Designing a nanobody against a PD(D/E)XK endonuclease domain-containing protein

How does a binder grip a surface where charged and oily side chains lie side by side? This largely helical site on a PD(D/E)XK endonuclease domain-containing protein mixes arginine, lysine and glutamate with isoleucine and leucine, and any polar group that a binder covers must give up some of its contact with water.

Target sequence: MSTYKVGRSGEHLAAYFLLQYFDEIFEPNPTARYDFLVMKDDIPYKIQVKTSESTYHHRNKELVRWDIKKRVNRIKKDYNENEVDIFAFCYLPYDQIEFQPNRNLTATWQKELDYIKEVNPRKSLERSITIINALKENDI

Starting nanobody: QVQLQESGGGLVQPGGSLRLSCAASGDIFDAVYEGWYRQSPGKQRELVATIDEGGNTFHVYSVKGRFTISRENAKNAWYLQMNSLKPEDTGVYYCHAGFPGNRHSWGQGTQVTVSS

Backbone model:
């Protein structure tokens, strides 16, 4: 599958779960630093989808990896907290997605394949939203 | 209904350590995450740390590196190890469990006082 189709497939899977929770979903223009703007009770959240369709082996474990950084002039750069609120990590072969808040993430997000099999996308989304909301309330 | 009970709070000198425990009565199987909040005098309750069944943790910046949340699946219990305590950490600490549909269960709170 082409890189474009892989990315779009992950975005559609993420949108499926996002629509079950959020009131509205918008796709920004192609230059935006996120894939979706979603609204709940007039509160906006910026969602970035990262999609993988392959695994690799390391120390007898089968792993899925997602690069969180964006590419700028062939150099990877981190997403700052203002550019993305929540990442959606999609593994297409299992039609699985795990949402994570953009807080305390490494530059490369990795999970064992066995972990991915058991992820509950709705639970991960609700956890992510709760953390993001609580951090917005903590700000002075 | 799920009921939560904290233990392990108390009075400690700056630089000291405490370990908070939360025990859940009832089934927390469908919980979205478990966590700890705190409320300092004159302030709103704030998130401190969370953990989910997959072991994903989150700690707010003010406690990162000093506090560690952990979970004991077999005992319906989770913990907050609090090291290098500061007077600013003084407050009432609540254990918390979040459930689908934005439902929440809270403990009664345990006092932590860091006093020089």
């Amino acid at each position: 599958m082409s890189t474009y189709k892989v990315g779009r497939s992950g975005e559609h899977l993420a949108a499926y779960f996002l629509l079950q929770y959020f009131d509205e979903i918008f796709e920004p223009n192609p230059t935006a630093r996120y894939d979706f703007l979603v609204m709940k009770d007039d509160i906006p959240y910026k969602i970035q989808v990262k999609t993988s369709e392959s695994t690799y082996h390391h120390r007898n474990k089968e792993l899925v990896r997602w690069d969180i950084k964006k590419r700028v002039n062939r150099i990877k750069k981190d997403y700052n907290e203002n550019e993305v609120d929540i990442f959606a990590f999609c593994y297409l072969p299992y039609d699985q997605i795990e949402f994570q808040p953009n807080r305390n993430l490494t530059a490369t997000w990795q999970k064992e394949l066995d972990y991915i099999k058991e992820v509950n996308p709705r639970k991960s989304l609700e956890r992510s939203i709760t953390i993001i909301n609580a951090l917005k309330e903590n700000d002075i | 209904q799920v009921q939560l009970q904290e233990s392990g709070g108390g009075l400690v000198q700056p630089g000291g350590s405490l370990r908070l425990s939360c025990a859940a009565s009832g089934d927390i199987f469908d919980a979205v995450y478990e966590g700890w909040y705190r409320q300092s005098p004159g302030k709103q309750r704030e998130l401190v740390a969370t953990i989910d069944e997959g072991g994903n943790t989150f700690h707010v910046y003010s406690v990162k590196g000093r506090f560690t949340i952990s979970r004991e699946n077999a005992k319906n219990a989770w913990y907050l190890q609090m090291n290098s305590l500061k007077p600013e950490d003084t407050g009432v600490y609540y254990c918390h469990a979040g459930f689908p549909g934005n439902r929440h269960s809270w403990g009664q709170g345990t006092q932590v006082t860091v006093s020089s």

Every effect on binding described here, like every structure, comes from computation rather than experiment. Residues are numbered sequentially along each chain, not by an antibody scheme. Each mutant is compared with the parent sequence, meaning the best design so far.

1. Does the N102G mutant, altered in CDR3, gain or lose affinity compared with the parent sequence? Result: Neither; predicted affinity is about the same. The binder's Asn102 only grazes target Glu126, as does glycine, so the amide seems to contribute little in this setting. Asn102 stays.

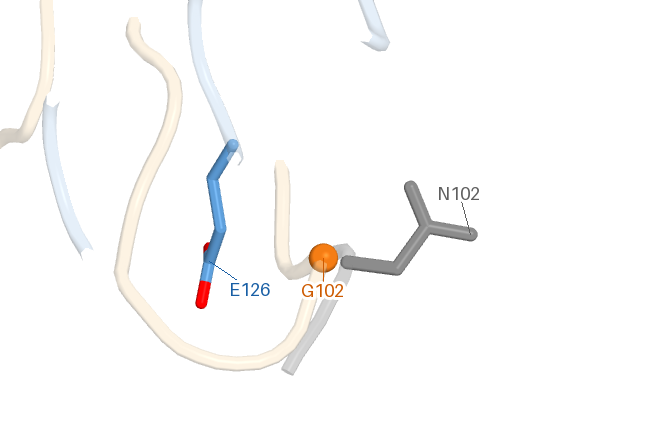
N102G beside target Glu126, with the old side chain in gray, the new residue in orange and the target in blue. Dashes in these pictures mark polar contacts in a single prediction; only those that persist from model to model count as bonds in the text.

2. Gain, loss or no change from N56W in CDR2? Result: A predicted loss. The binder's Asn56 hydrogen-bonds to target Lys111 and Tyr115. The mutant cannot be placed reliably, so its contacts are unknown, but a bulky indole probably cannot reproduce the small amide's bonds. Asn56 stays.

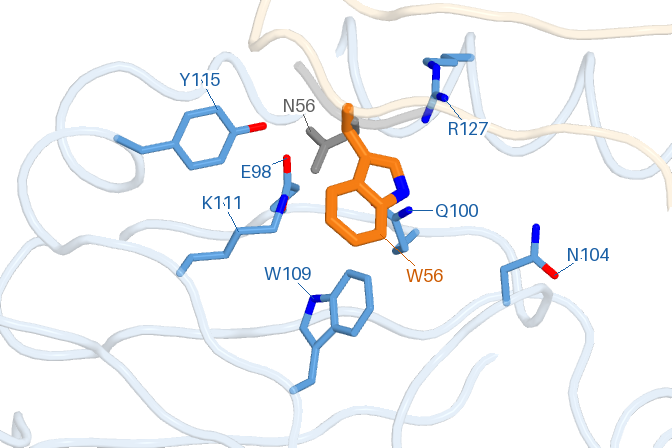
N56W among target residues including Trp109, Lys111, Tyr115 and Arg127.

3. Were the binder to carry P100L in CDR3, how would it fare against the target? Result: Far better than the parent sequence, by prediction. The binder's Pro100 scarcely reaches target Glu126, whereas leucine rests against target Arg122, Lys123 and Glu126. These charged residues have hydrocarbon stems that plausibly suit a nonpolar partner, and removing proline may also free the loop. Elsewhere, binder Tyr33 gains a hydrogen bond to target Thr130 and binder Glu53 a salt bridge to target Lys123, although binder Asp52 now lies near the like charge of target Glu98. P100L is carried forward.

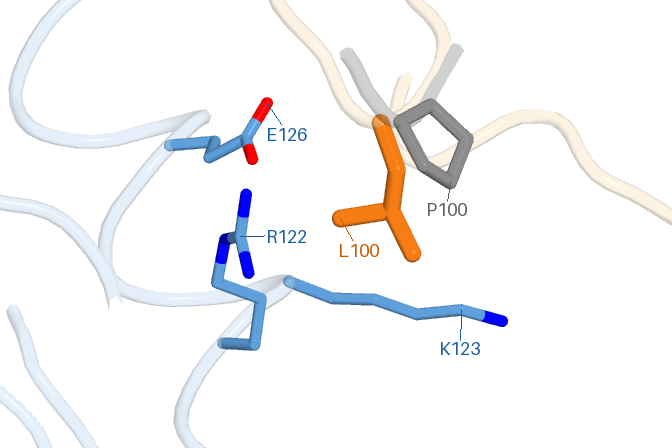
P100L with target Arg122, Lys123 and Glu126.

4. Would one anticipate the CDR2 mutant T50N to bind less well than the parent sequence? Result: No; better binding is predicted. The binder's Thr50 lies against target Ile131. Asparagine keeps that contact and adds both packing and a hydrogen bond with target Arg127. An amide oxygen is a good acceptor for arginine, which may outweigh the loss of a hydrogen bond between binder Asn56 and target Glu98. T50N joins the parent sequence.

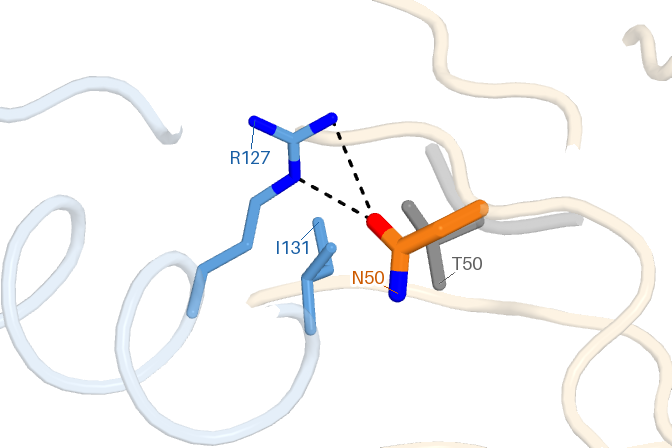
T50N with target Arg127 and Ile131.

5. Is the interaction likely to be reinforced by G101N in CDR3? Result: No, it is predicted to be undermined. The binder's Gly101 makes a backbone hydrogen bond with target Glu126. Asparagine preserves it and adds a hydrogen bond to target Arg122, so the contacts alone do not explain the decline. Gly101 stays.

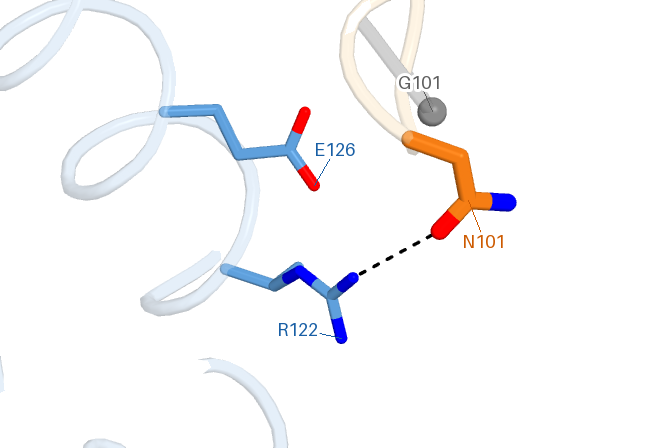
G101N with target Arg122 and Glu126.

6. Does the CDR2 mutant G54F gain or lose affinity? Result: It loses a great deal of predicted affinity. The binder's Gly54 just brushes target Tyr115, and the mutant has no dependable bound model. There may be no room for a ring, or the loop may need glycine's flexibility. The replacement is dropped.

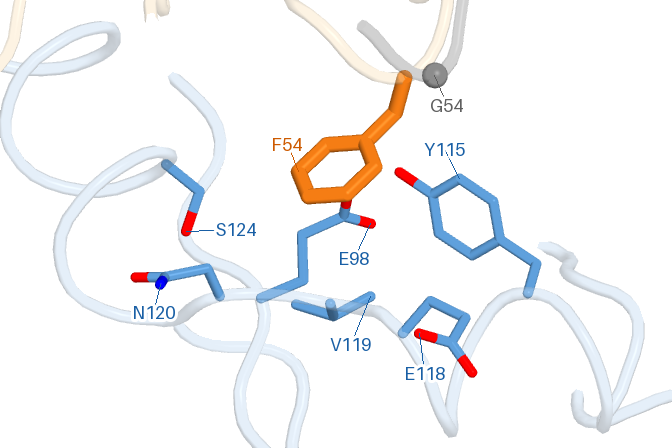
G54F laid onto the parent's pose, with target residues including Glu98, Tyr115 and Ser124.

7. Gain, loss or no change from G101W in CDR3? Result: A computed loss. Tryptophan retains glycine's backbone hydrogen bond with target Glu126 and leans on target Arg122. As with asparagine, the added contact does not account for the outcome; perhaps engaging that arginine carries a cost in loop strain. Gly101 stays.

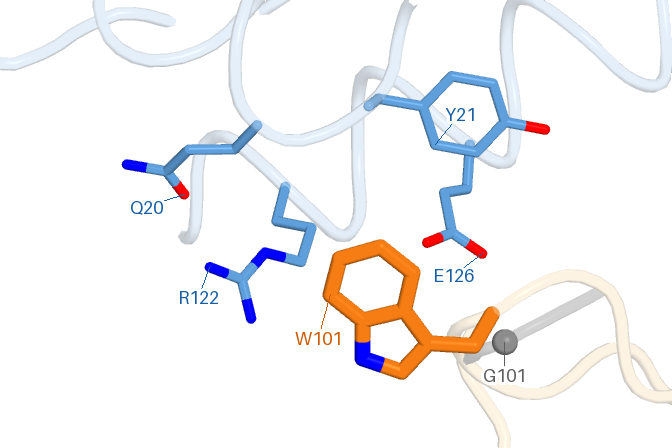
G101W with target Gln20, Tyr21, Arg122 and Glu126.

8. Were the binder to carry F58I in CDR2, how would it fare? Result: It is expected to bind better than the parent sequence. The binder's Phe58 covers target Arg103, Asn104, Ile131 and Leu135, while isoleucine sits against target Pro101, Arg103 and Ile131. Binder Asn102 gains packing with target Tyr21, but binder Leu47, Asn50 and Leu100 lose packing with target Ile131, Arg127 and Glu126, respectively. The smaller, branched side chain may let the whole nanobody settle more comfortably. F58I is carried forward.

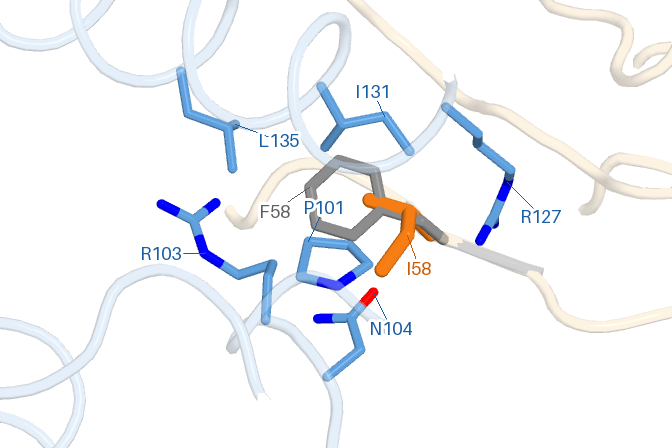
F58I among target residues including Pro101, Arg103, Asn104, Ile131 and Leu135.

9. Would one anticipate the CDR2 mutant D52F to bind less well? Result: Yes, much weaker binding is predicted. The binder's Asp52 lies along target Arg127 and forms a salt bridge with it. Phenylalanine removes the like charge near target Glu98 but cannot make that bridge, which probably matters more. No trustworthy pose is available to check this, and Asp52 stays.

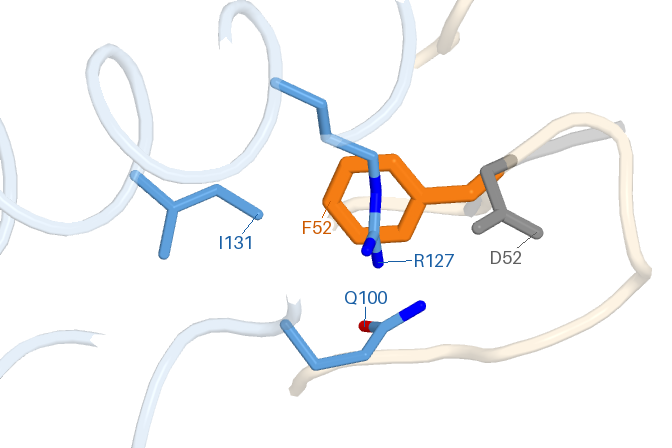
D52F laid onto the parent's pose, with target Gln100, Arg127 and Ile131.

10. Is the interaction likely to be reinforced by G101N, now that the parent sequence includes F58I? Result: No, it is predicted to remain much as it is. The backbone hydrogen bond with target Glu126 persists, and this time asparagine makes no bond to target Arg122. Binder Asn102 loses its hydrogen bond and packing with target Tyr21, at no evident net cost. The same replacement can thus behave differently in a different parent. Gly101 stays.

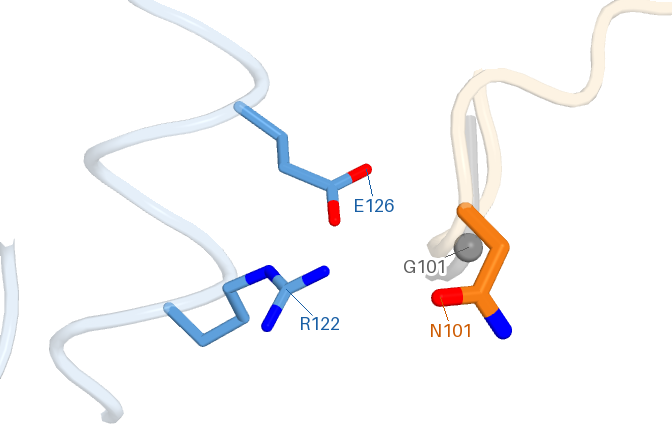
G101N shown with target Arg122 and Glu126.

11. Does the CDR2 mutant N56H gain or lose affinity? Result: Modelled affinity falls sharply. Like the binder's Asn56, histidine touches target Trp109 and has a backbone hydrogen bond with target Arg127. It adds packing with target Asn104 but gives up the hydrogen bonds to target Lys111 and Tyr115. Elsewhere, binder Leu47 gains a backbone hydrogen bond to target Asn138, binder Asp52 bonds to target Gln100, and binder Asn102 loses packing with target Tyr21. Together with N56W, this suggests that rings substitute poorly for the amide. Asn56 stays.

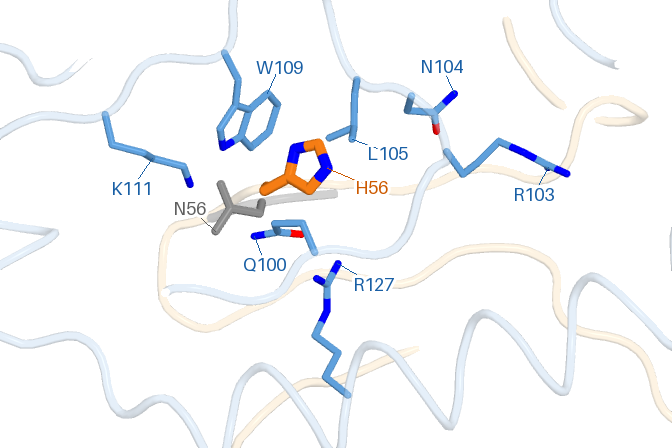
N56H among target residues including Asn104, Trp109, Lys111 and Arg127.

12. Gain, loss or no change from D52W in CDR2? Result: A large predicted loss. Tryptophan spreads over target Gln100, Arg127 and Ile131, but aspartate's salt bridge to that arginine is gone. Binder Val32, Leu47 and Leu100 gain packing, while binder Tyr33, Asn50 and Glu53 lose their polar links to target Thr130, Arg127 and Lys123, respectively. Extra nonpolar contact apparently cannot repay the loss of this network. Asp52 stays.

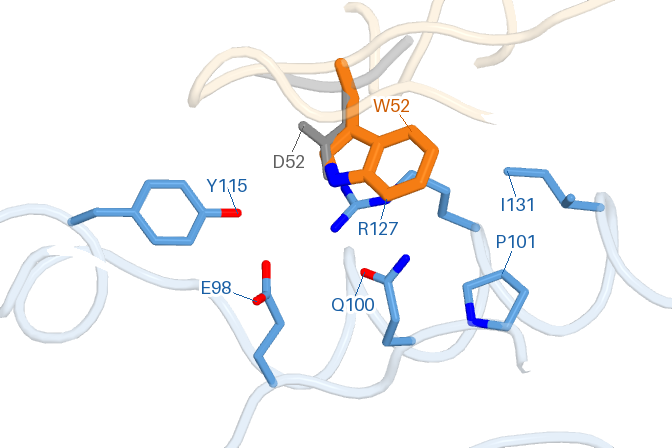
D52W among target residues including Glu98, Gln100, Arg127 and Ile131.

13. Were the binder to carry Y33R in CDR1, how would it fare? Result: Far worse than the parent sequence, by prediction. The binder's Tyr33 rests on target Arg127 and Thr130 and hydrogen-bonds to the latter. The mutant's placement is uncertain, but trading the ring for a positive charge beside a target arginine would plausibly cause repulsion. Tyr33 stays.

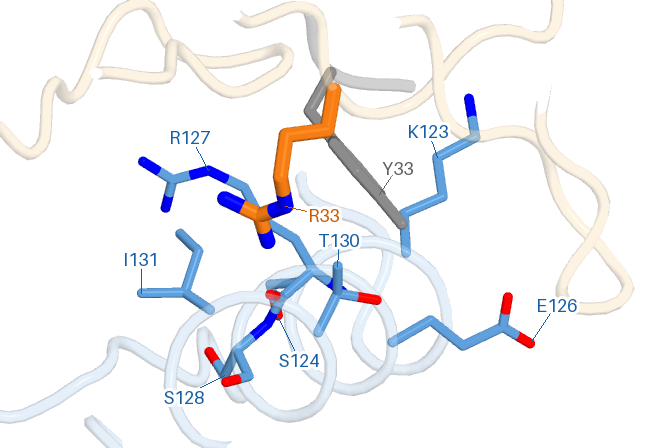
Y33R laid onto the parent's pose, with target residues including Lys123, Arg127 and Thr130.

14. Would one anticipate the CDR3 mutant F99Y to bind less well? Result: No, comparable binding is predicted. Either ring makes only glancing contact with target Glu126, so the added hydroxyl seems to find no partner on the target. The binder keeps Phe99.

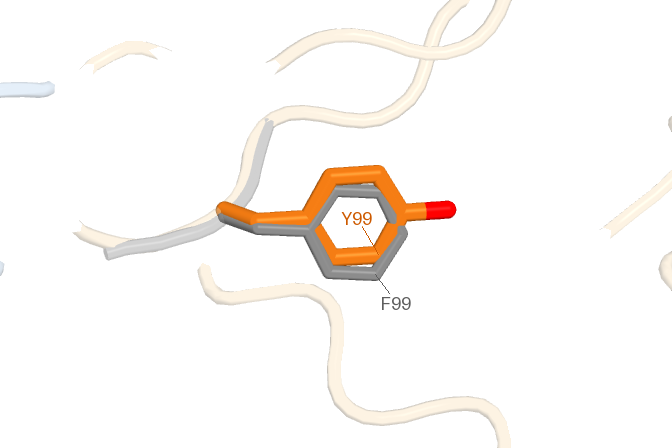
F99Y, with no target residue close enough to be drawn.

15. Is the interaction likely to be reinforced by N50R in CDR2? Result: No, it is predicted to be severely undermined. The binder's Asn50 hydrogen-bonds to target Arg127 and touches target Ile131. The mutant yields no convincing bound arrangement; arginine is probably too long here and would face a like charge. Asn50 stays.

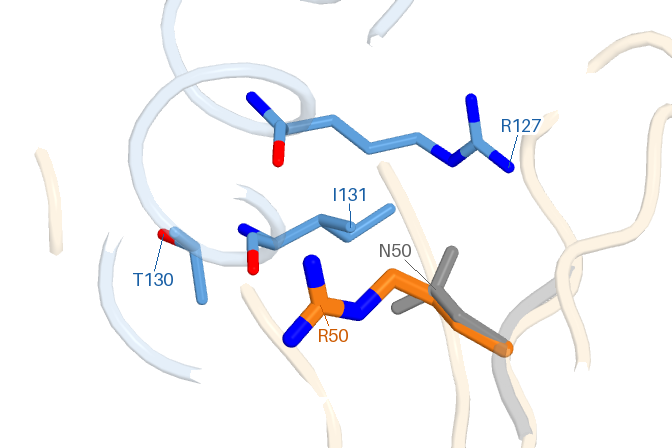
N50R laid onto the parent's pose, with target Arg127, Thr130 and Ile131.

The best design overall is T50N+F58I+P100L. Its interface is modelled with confidence, and it is predicted to bind far better than the starting nanobody.

Final nanobody: QVQLQESGGGLVQPGGSLRLSCAASGDIFDAVYEGWYRQSPGKQRELVANIDEGGNTIHVYSVKGRFTISRENAKNAWYLQMNSLKPEDTGVYYCHAGFLGNRHSWGQGTQVTVSS

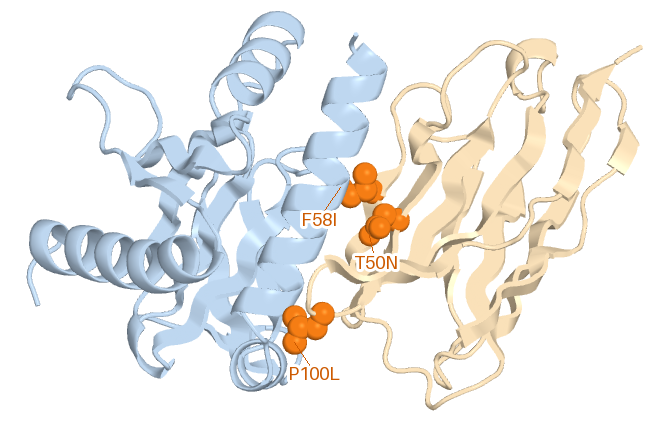
The final complex, with the target in pale blue, the binder in pale orange and the side chains of T50N+F58I+P100L as orange spheres.

What does this target want from a binder? The predictions favor surrounding target Arg127 with complementary groups: an aromatic ring at binder Tyr33, a short neutral amide at Asn50 and a carboxylate at Asp52. They also favor the amide of binder Asn56, which reaches target Lys111 and Tyr115. Around this polar core they prefer medium-sized aliphatic side chains, with binder Leu100 against target Arg122 and Lys123, and binder Ile58 against target Pro101, Arg103 and Ile131.

In the binder, the predictions argue against arginine at 33 or 50 and against aromatic rings at 52, 54 or 56. Neither replacement tried at 101 improves on glycine, and those tried at 99 and 102 make little difference. Above all, they disfavor added bulk that comes at the expense of an existing salt bridge or hydrogen bonds.